# Nanobody edits at the surface of a TusA family sulfurtransferase

The target is a TusA family sulfurtransferase from Oceanirhabdus: MIQVDARGLACPQPIMKARDIIAENPQEFEIIVDTGAPKTNVPRFIKRSGYKVELIEKEDEVTIIARR

The starting binder is a nanobody (VHH): QVQLQESGGGLVQAGGSLRLSCAASGRTSSILAIGWFRKAPGKEREFVAAINWRSGRTYYADSVKGRFAFSRDNAKNTVYLQMNSLKPEDTAVYYCVATSATRIDSDEEESYNYWGQGTQVTVSS

Computed backbone of the complex, before any changes:
């Protein structure tokens, strides 16, 4: 299971991290982002890339679980 | 730095149960994952189980799935591996492992930079 911590990164770095993981063609992965704009933008990008996503939301972070 | 202290190993008959514990100390807030690997005589070290510290999701090797269960006590920074329906082939030294890297693959031993001393589990037939 590939796991990446992308918290504390400025736009567009969290999306670029997700893009780099997806380029490796994994069947599943997890990425952790901050709750601001990345909470919306990163899952949307992952979904458009052909993954189903599950979100685990906490007060100041979101874990995005991607599967295909 | 993270320190890991294992306990709970021992001798048990086939079909029995043991619970391993791993207490983490030091800079535990940076942990991305904690897991277990095992080394049996004449075999290479193999993945047993891992927990993603942030999501709480658990992962198991196929050989232990359904028999072993991961749990944690967040207040004590301790994880447990409940091992049920033990078989002689589960005999090994079990290592608690952890990582604070920002990217890992949880079933690869190279992902883990903190290793406990190991605890012996022996399953007699």
């Amino acid at each position: 299971m590939i796991q990446v911590d992308a918290r504390g990164l400025a736009c567009p770095q969290p999306i670029m991290k997700a893009r780099d993981i997806i380029a490796e063609n994994p069947q599943e992965f997890e990425i952790i982002v901050d709750t601001g704009a990345p909470k919306t933008n990163v899952p949307r990008f992952i979904k458009r890339s052909g993954y189903k996503v599950e979100l685990i939301e906490k007060e100041d972070e979101v874990t995005i679980i991607a599967r295909r | 730095q993270v320190q890991l202290q294992e306990s709970g190993g021992g001798l048990v008959q086939a079909g029995g149960s043991l619970r391993l514990s791993c207490a983490a100390s030091g800079r535990t807030s940076s942990i991305l994952a904690i897991g277990w690997f095992r080394k049996a005589p004449g075999k290479e070290r193999e993945f047993v189980a891992a927990i993603n510290w942030r999501s709480g999701r658990t992962y198991y090797a196929d050989s232990v799935k359904g028999r072993f269960a991961f749990s944690r006590d967040n207040a004590k920074n301790t994880v447990y591996l409940q091992m049920n329906s033990l078989k002689p082939e589960d005999t090994a030294v079990y290592y608690c492992v952890a990582t604070s890297a920002t990217r890992i693959d949880s079933d690869e031993e190279e992902s883990y930079n903190y290793w406990g001393q190991g605890t012996q589990v022996t399953v007699s037939s």

The site centres on the target's N-terminal strand and neighbouring strands, with a helix alongside. The binder's CDR3 runs along target M1 to D5, pairing backbone to backbone. CDR1 touches target Q3, while CDR2 reaches target E30, I32, K58, E61 and I65.

All structures and binding outcomes here are computed, not measured. Residues are numbered sequentially along each chain, without an antibody numbering scheme. Each variant is made from, and compared with, the best design so far, called the parent sequence.

## 1. L32I and S106R

As a result of L32I in CDR1 and S106R in CDR3, predicted affinity holds. Binder residue 32 shifts its packing from target Q3 to D5. R106 keeps the backbone bond to target M1 and adds a salt bridge to target E30, but binder R57 loses its own bridge to E30, so the exchange may cancel out. Neither edit is kept.

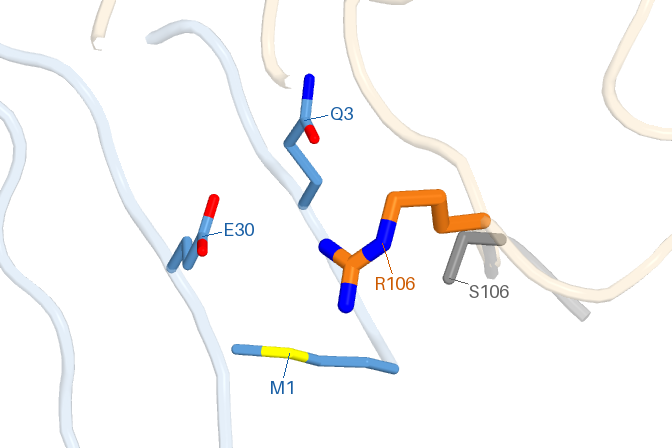
S106R near target M1, Q3 and E30, with the old side chain in gray, the new in orange and target residues in blue. In every panel, a dashed line is a polar contact in that particular model; a bond that most other predictions lack is treated as absent in the text.

## 2. L32V, A33T and D105G

In predicted binding, the L32V/A33T/D105G variant underperforms the parent sequence. No reliable complex emerges. Valine shortens a CDR1 side chain that rested on target Q3, threonine enlarges its neighbour, and glycine removes the CDR3 side chain that bonded to the backbone of target M1. Any of these could be responsible, and all are discarded.

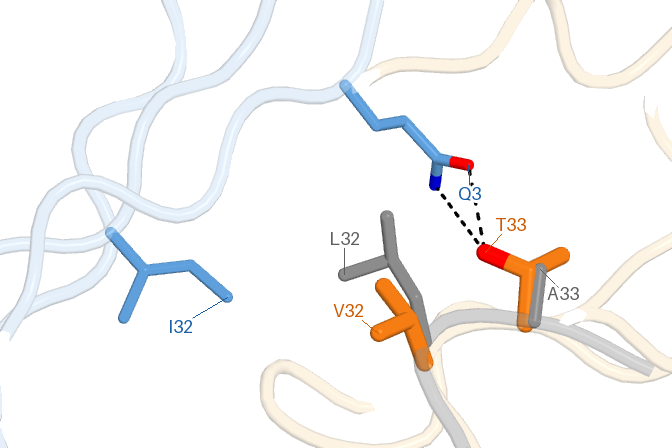
L32V and A33T with target Q3 and I32.

## 3. T102R

Introduced into this binder, T102R is a predicted improvement for binding. Threonine at this CDR3 position offered only a backbone bond to target D5. Arginine retains it, packs against D5, forms a salt bridge with it, and hydrogen-bonds to the backbone of target D5 and R7. Its long, positive side chain appears well suited to an acid surrounded by accessible backbone. T102R enters the parent sequence.

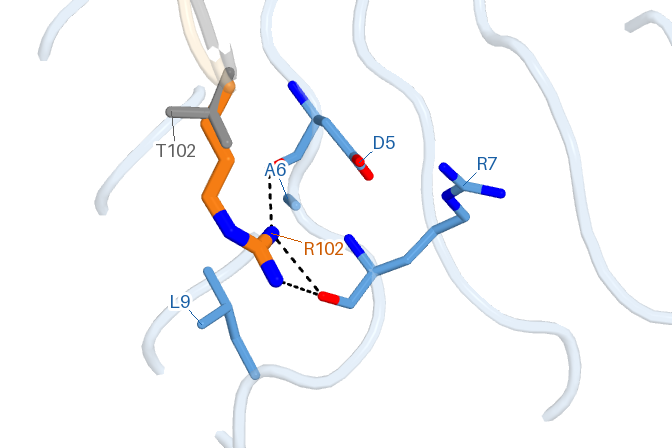
T102R with target D5, A6, R7 and L9.

## 4. L32F and S106I

Together, the L32F and S106I substitutions reduce predicted affinity for the target. The binder docks differently: F32 leaves target D5 for E54, I56 and I65, while I106 leaves target M1 for the strand around I56 and K58. Because the whole pose moves, this says little about either residue at the original site. The parent sequence stands.

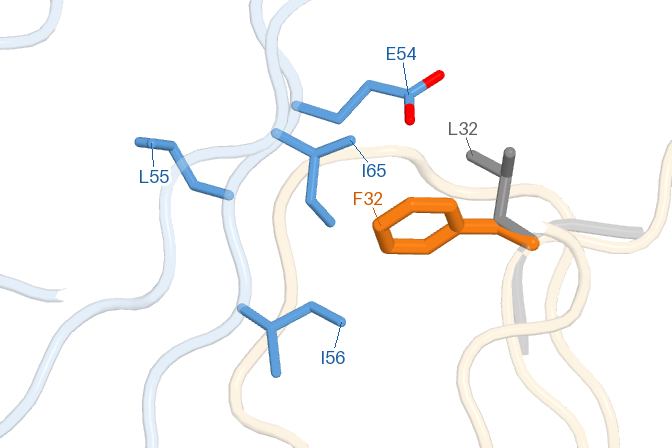
L32F with target E54, L55, I56 and I65, the old binder superimposed on the new pose.

## 5. R54S and R102L

With R54S in CDR2 and R102L in CDR3, predicted affinity decreases. S54 trades a salt bridge to target E61 for a hydrogen bond and no longer covers target I32. L102 still lies against target D5, but cannot make arginine's polar side-chain contacts. Both losses are plausible causes, and both arginines stay.

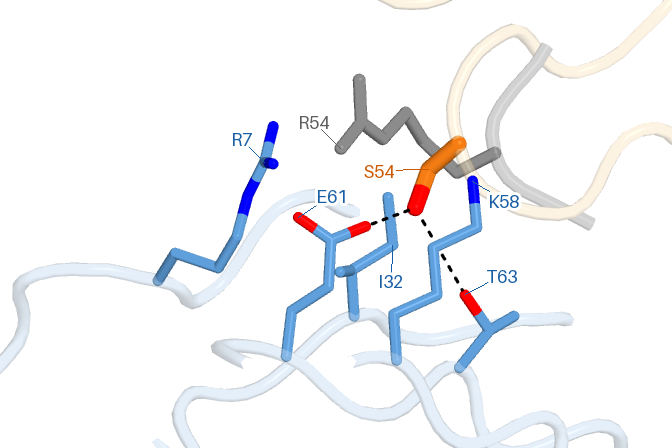
R54S with target R7, I32, K58, E61 and T63.

## 6. L32F and D107E

The L32F/D107E variant is predicted to outperform the parent sequence in binding. Where leucine rested on target D5 alone, the phenyl ring spreads across target Q3, V4, D5 and I32. Binder residue 107, in CDR3, only grazes target M1 with either acid. The broader packing is the likelier explanation, although the edits are not separated. Both are carried forward.

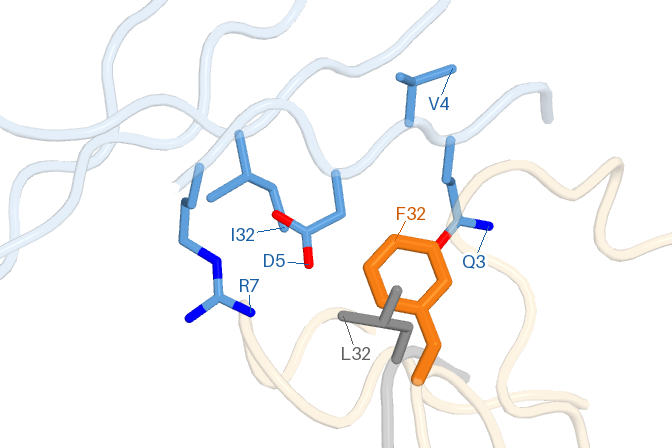
L32F with target Q3, V4, D5, R7 and I32.

## 7. F32Y, R102K and S106Y

Introduced together, F32Y, R102K and S106Y are a major setback for predicted binding. No dependable pose is found. Y32 adds a hydroxyl to a well-packed ring, K102 has fewer hydrogen-bond donors than arginine to offer around target D5, and Y106 brings bulk beside target M1. The cause cannot be assigned, and the variant is dropped.

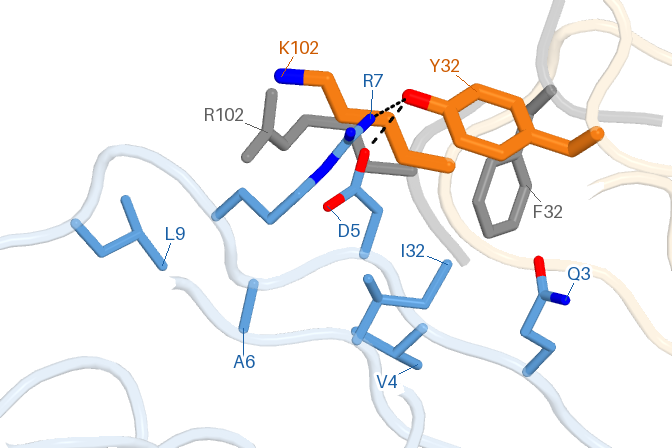
R102K and F32Y with target Q3 to R7, L9 and I32.

## 8. F32L, R102Y and R103M

The F32L, R102Y and R103M substitutions sharply reduce predicted affinity. The binder has no well-defined placement. The edits remove the CDR1 ring and the CDR3 charges that paired with target D5 and the helix residue E24. Leucine at 32 supported a pose earlier, so the CDR3 edits probably contribute. None is retained.

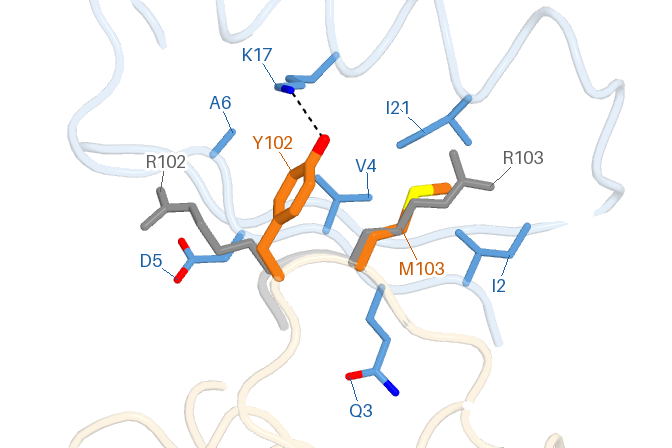
R102Y and R103M with target I2 to A6, K17 and I21.

## 9. G56D, S106I and E107S

As a result of G56D, S106I and E107S, predicted affinity increases. In CDR2, a glycine with no stable contact becomes an aspartate that forms a salt bridge with target K58. I106 keeps the backbone bond to target M1 and replaces serine's hydrogen bond to target Q3 with packing, while S107 remains peripheral. F32 and I106 now coexist at the original site, unlike in variant 4, which suggests that their effect depends on the surrounding sequence. All three edits join the parent sequence.

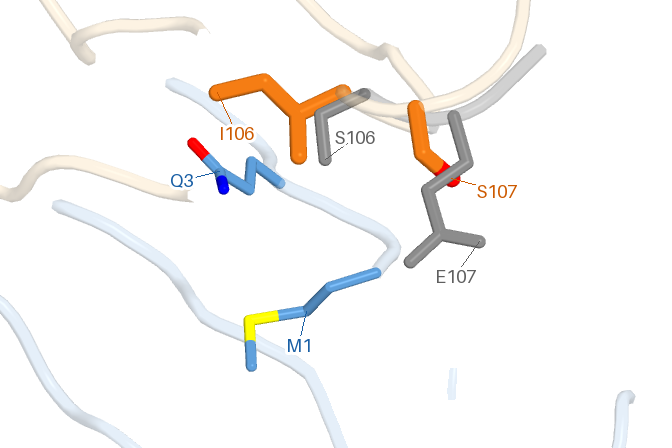
S106I and E107S with target M1 and Q3.

## 10. F32V, S55L and S107Y

The F32V/S55L/S107Y variant's predicted binding falls far below that of the parent sequence. V32 makes no lasting contact where the ring covered target Q3 to D5 and I32, and binder D56 loses its bridge to target K58. L55, in CDR2, adds packing on target I56, and Y107 on target M1, but these apparently cannot compensate. The edits are rejected.

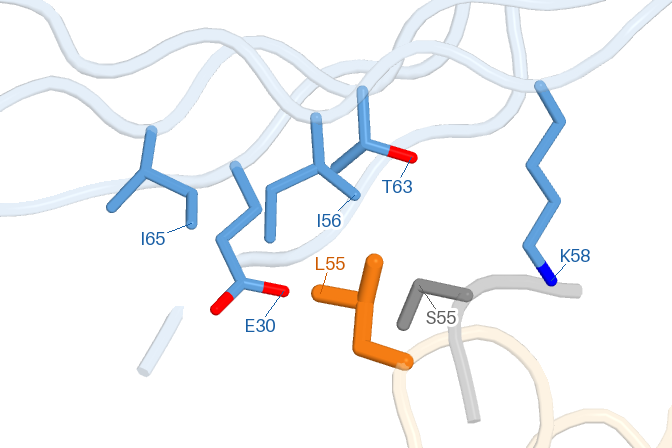
S55L with target E30, I56, K58, T63 and I65.

## 11. Y59F and A101R

Introduced into this binder, Y59F and A101R are a computed improvement for binding. In CDR2, F59 still packs against target M1 and Q3 but gives up tyrosine's hydrogen bonds to target Q3 and E30. Residue 101, in CDR3, has no stable target contact before or after. The contacts do not explain the gain, though they suggest that the hydroxyl is dispensable. Both edits are kept.

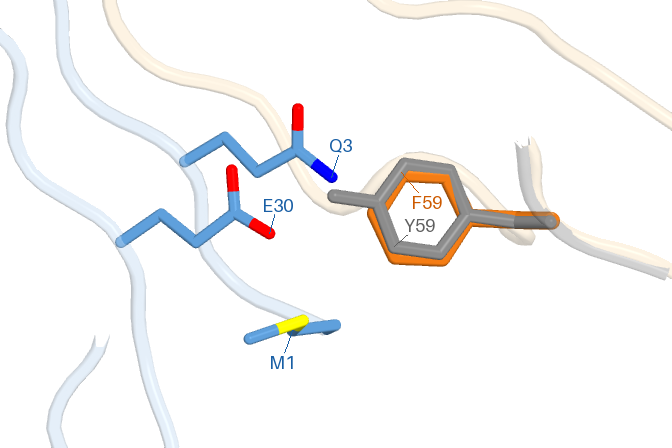
Y59F with target M1, Q3 and E30.

## 12. F32W and I104A

The F32W and I104A substitutions greatly reduce predicted affinity for the target. Despite its size, W32 touches only target Q3, and binder R102 loses its salt bridge to target D5. A104 preserves CDR3's backbone bond to target Q3. The larger ring may fit poorly, or trimming residue 104 may leave the loop less supported. The parent sequence is unchanged.

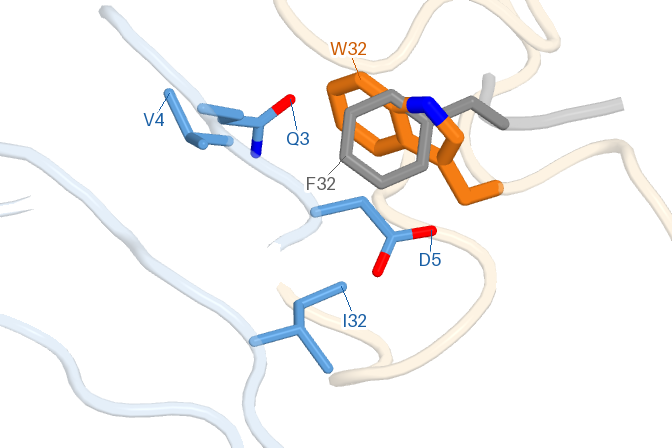
F32W with target Q3, V4, D5 and I32.

## 13. R57Q and I104V

With R57Q and I104V, predicted affinity drops steeply. In CDR2, Q57 reduces a salt bridge with target E30 to a hydrogen bond and no longer reaches target I65. V104 keeps its backbone bond and packs on target Q3, but binder D105 and I106 lose their packing on target M1 and Q3, respectively. Either edit could contribute, and neither is adopted.

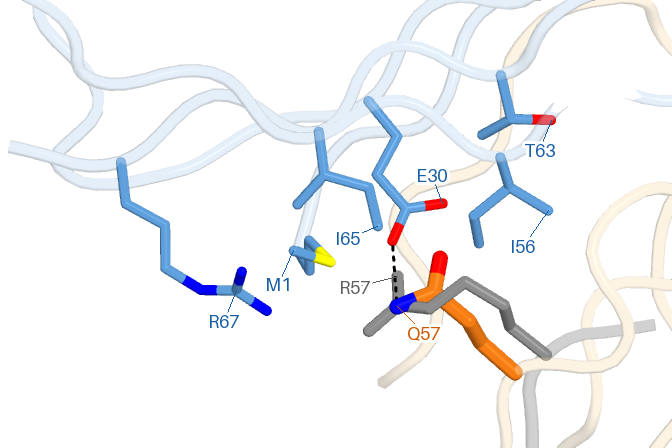
R57Q with target M1, E30, I56, T63, I65 and R67.

## 14. D56R, R103I and D105E

The D56R/R103I/D105E variant is predicted to underperform the parent sequence by a wide margin. R56 sets a positive charge beside target K58, turning likely attraction into repulsion. I103 still packs on target V4 but cannot pair with target E24. E105 adds a hydrogen bond to the backbone of target I2, which seems too little to offset the lost charge pairs. The variant is set aside.

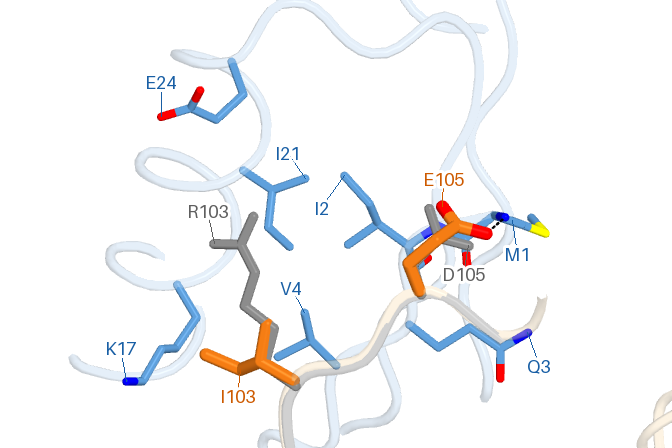
R103I and D105E with target M1 to V4, K17, I21 and E24.

## 15. R57L

Introduced alone, R57L is a setback for predicted binding. Leucine maintains packing on target I56 and I65 and removes a positive charge near target R67, but loses both packing and the salt bridge with target E30. Together with the glutamine result, this suggests that pairing with E30 is worth the nearby repulsion. R57 stays.

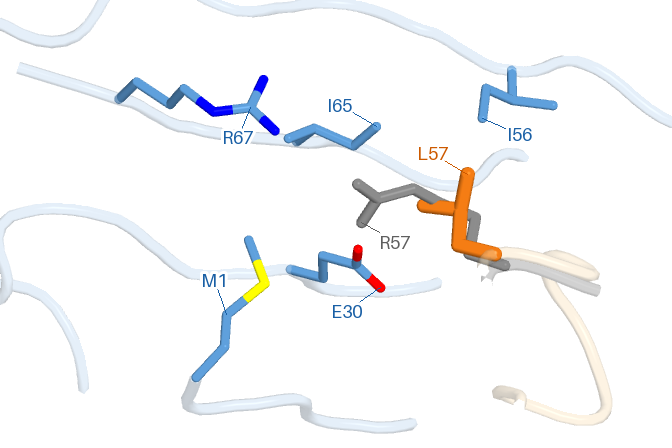
R57L with target M1, E30, I56, I65 and R67.

## 16. R102H and I106E

The R102H and I106E substitutions are roughly neutral with respect to predicted affinity. H102 lacks the salt bridge but keeps the backbone bond and packing, and its side chain hydrogen-bonds to target D5. E106 replaces backbone pairing and packing with side-chain hydrogen bonds to target Q3 and the M1 backbone. Arginine at 102 thus appears replaceable in this setting. Neither edit is carried forward.

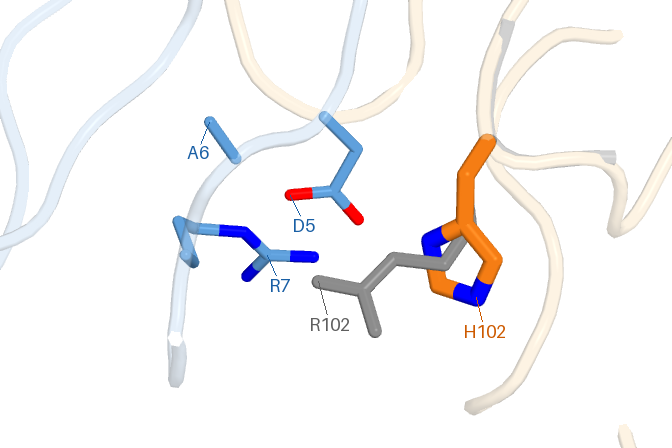
R102H with target D5, A6 and R7.

## What the target wants from a binder

The best design is variant 11, which differs from the start by L32F, G56D, Y59F, A101R, T102R, S106I and D107S. It has a confidently modelled interface and far better predicted binding than the starting nanobody.

Its sequence is: QVQLQESGGGLVQAGGSLRLSCAASGRTSSIFAIGWFRKAPGKEREFVAAINWRSDRTFYADSVKGRFAFSRDNAKNTVYLQMNSLKPEDTAVYYCVATSRRRIDISEEESYNYWGQGTQVTVSS

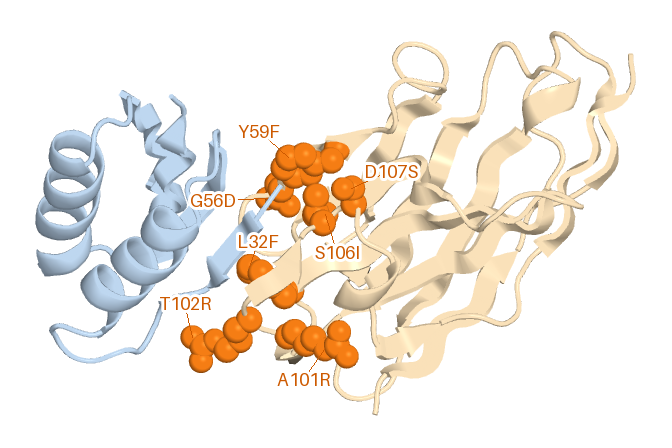
The whole final complex, with the target in pale blue, the binder in pale orange and side chains that differ from the start as orange spheres.

The predictions favor a CDR3 whose backbone pairs with target M1, Q3 and D5, backed by phenylalanine at binder position 32 lying across target Q3 to D5 and I32. Position 102 suits a side chain that can bond to target D5, with arginine best supported and histidine tolerated in one combination. Around this core, the favored charges complement the target's: binder R57 with E30, R54 with E61, R103 with E24 and D56 with K58. Of these, only R57 is tested alone. Position 59 needs no hydroxyl on its ring, and position 106 accepts several chemistries.

The predictions disfavor removing those charge pairs or placing a positive residue opposite target K58. Valine, tyrosine or tryptophan at 32 and smaller residues at 104 also warrant caution, although each fares poorly only in the company of other edits and is never tested alone.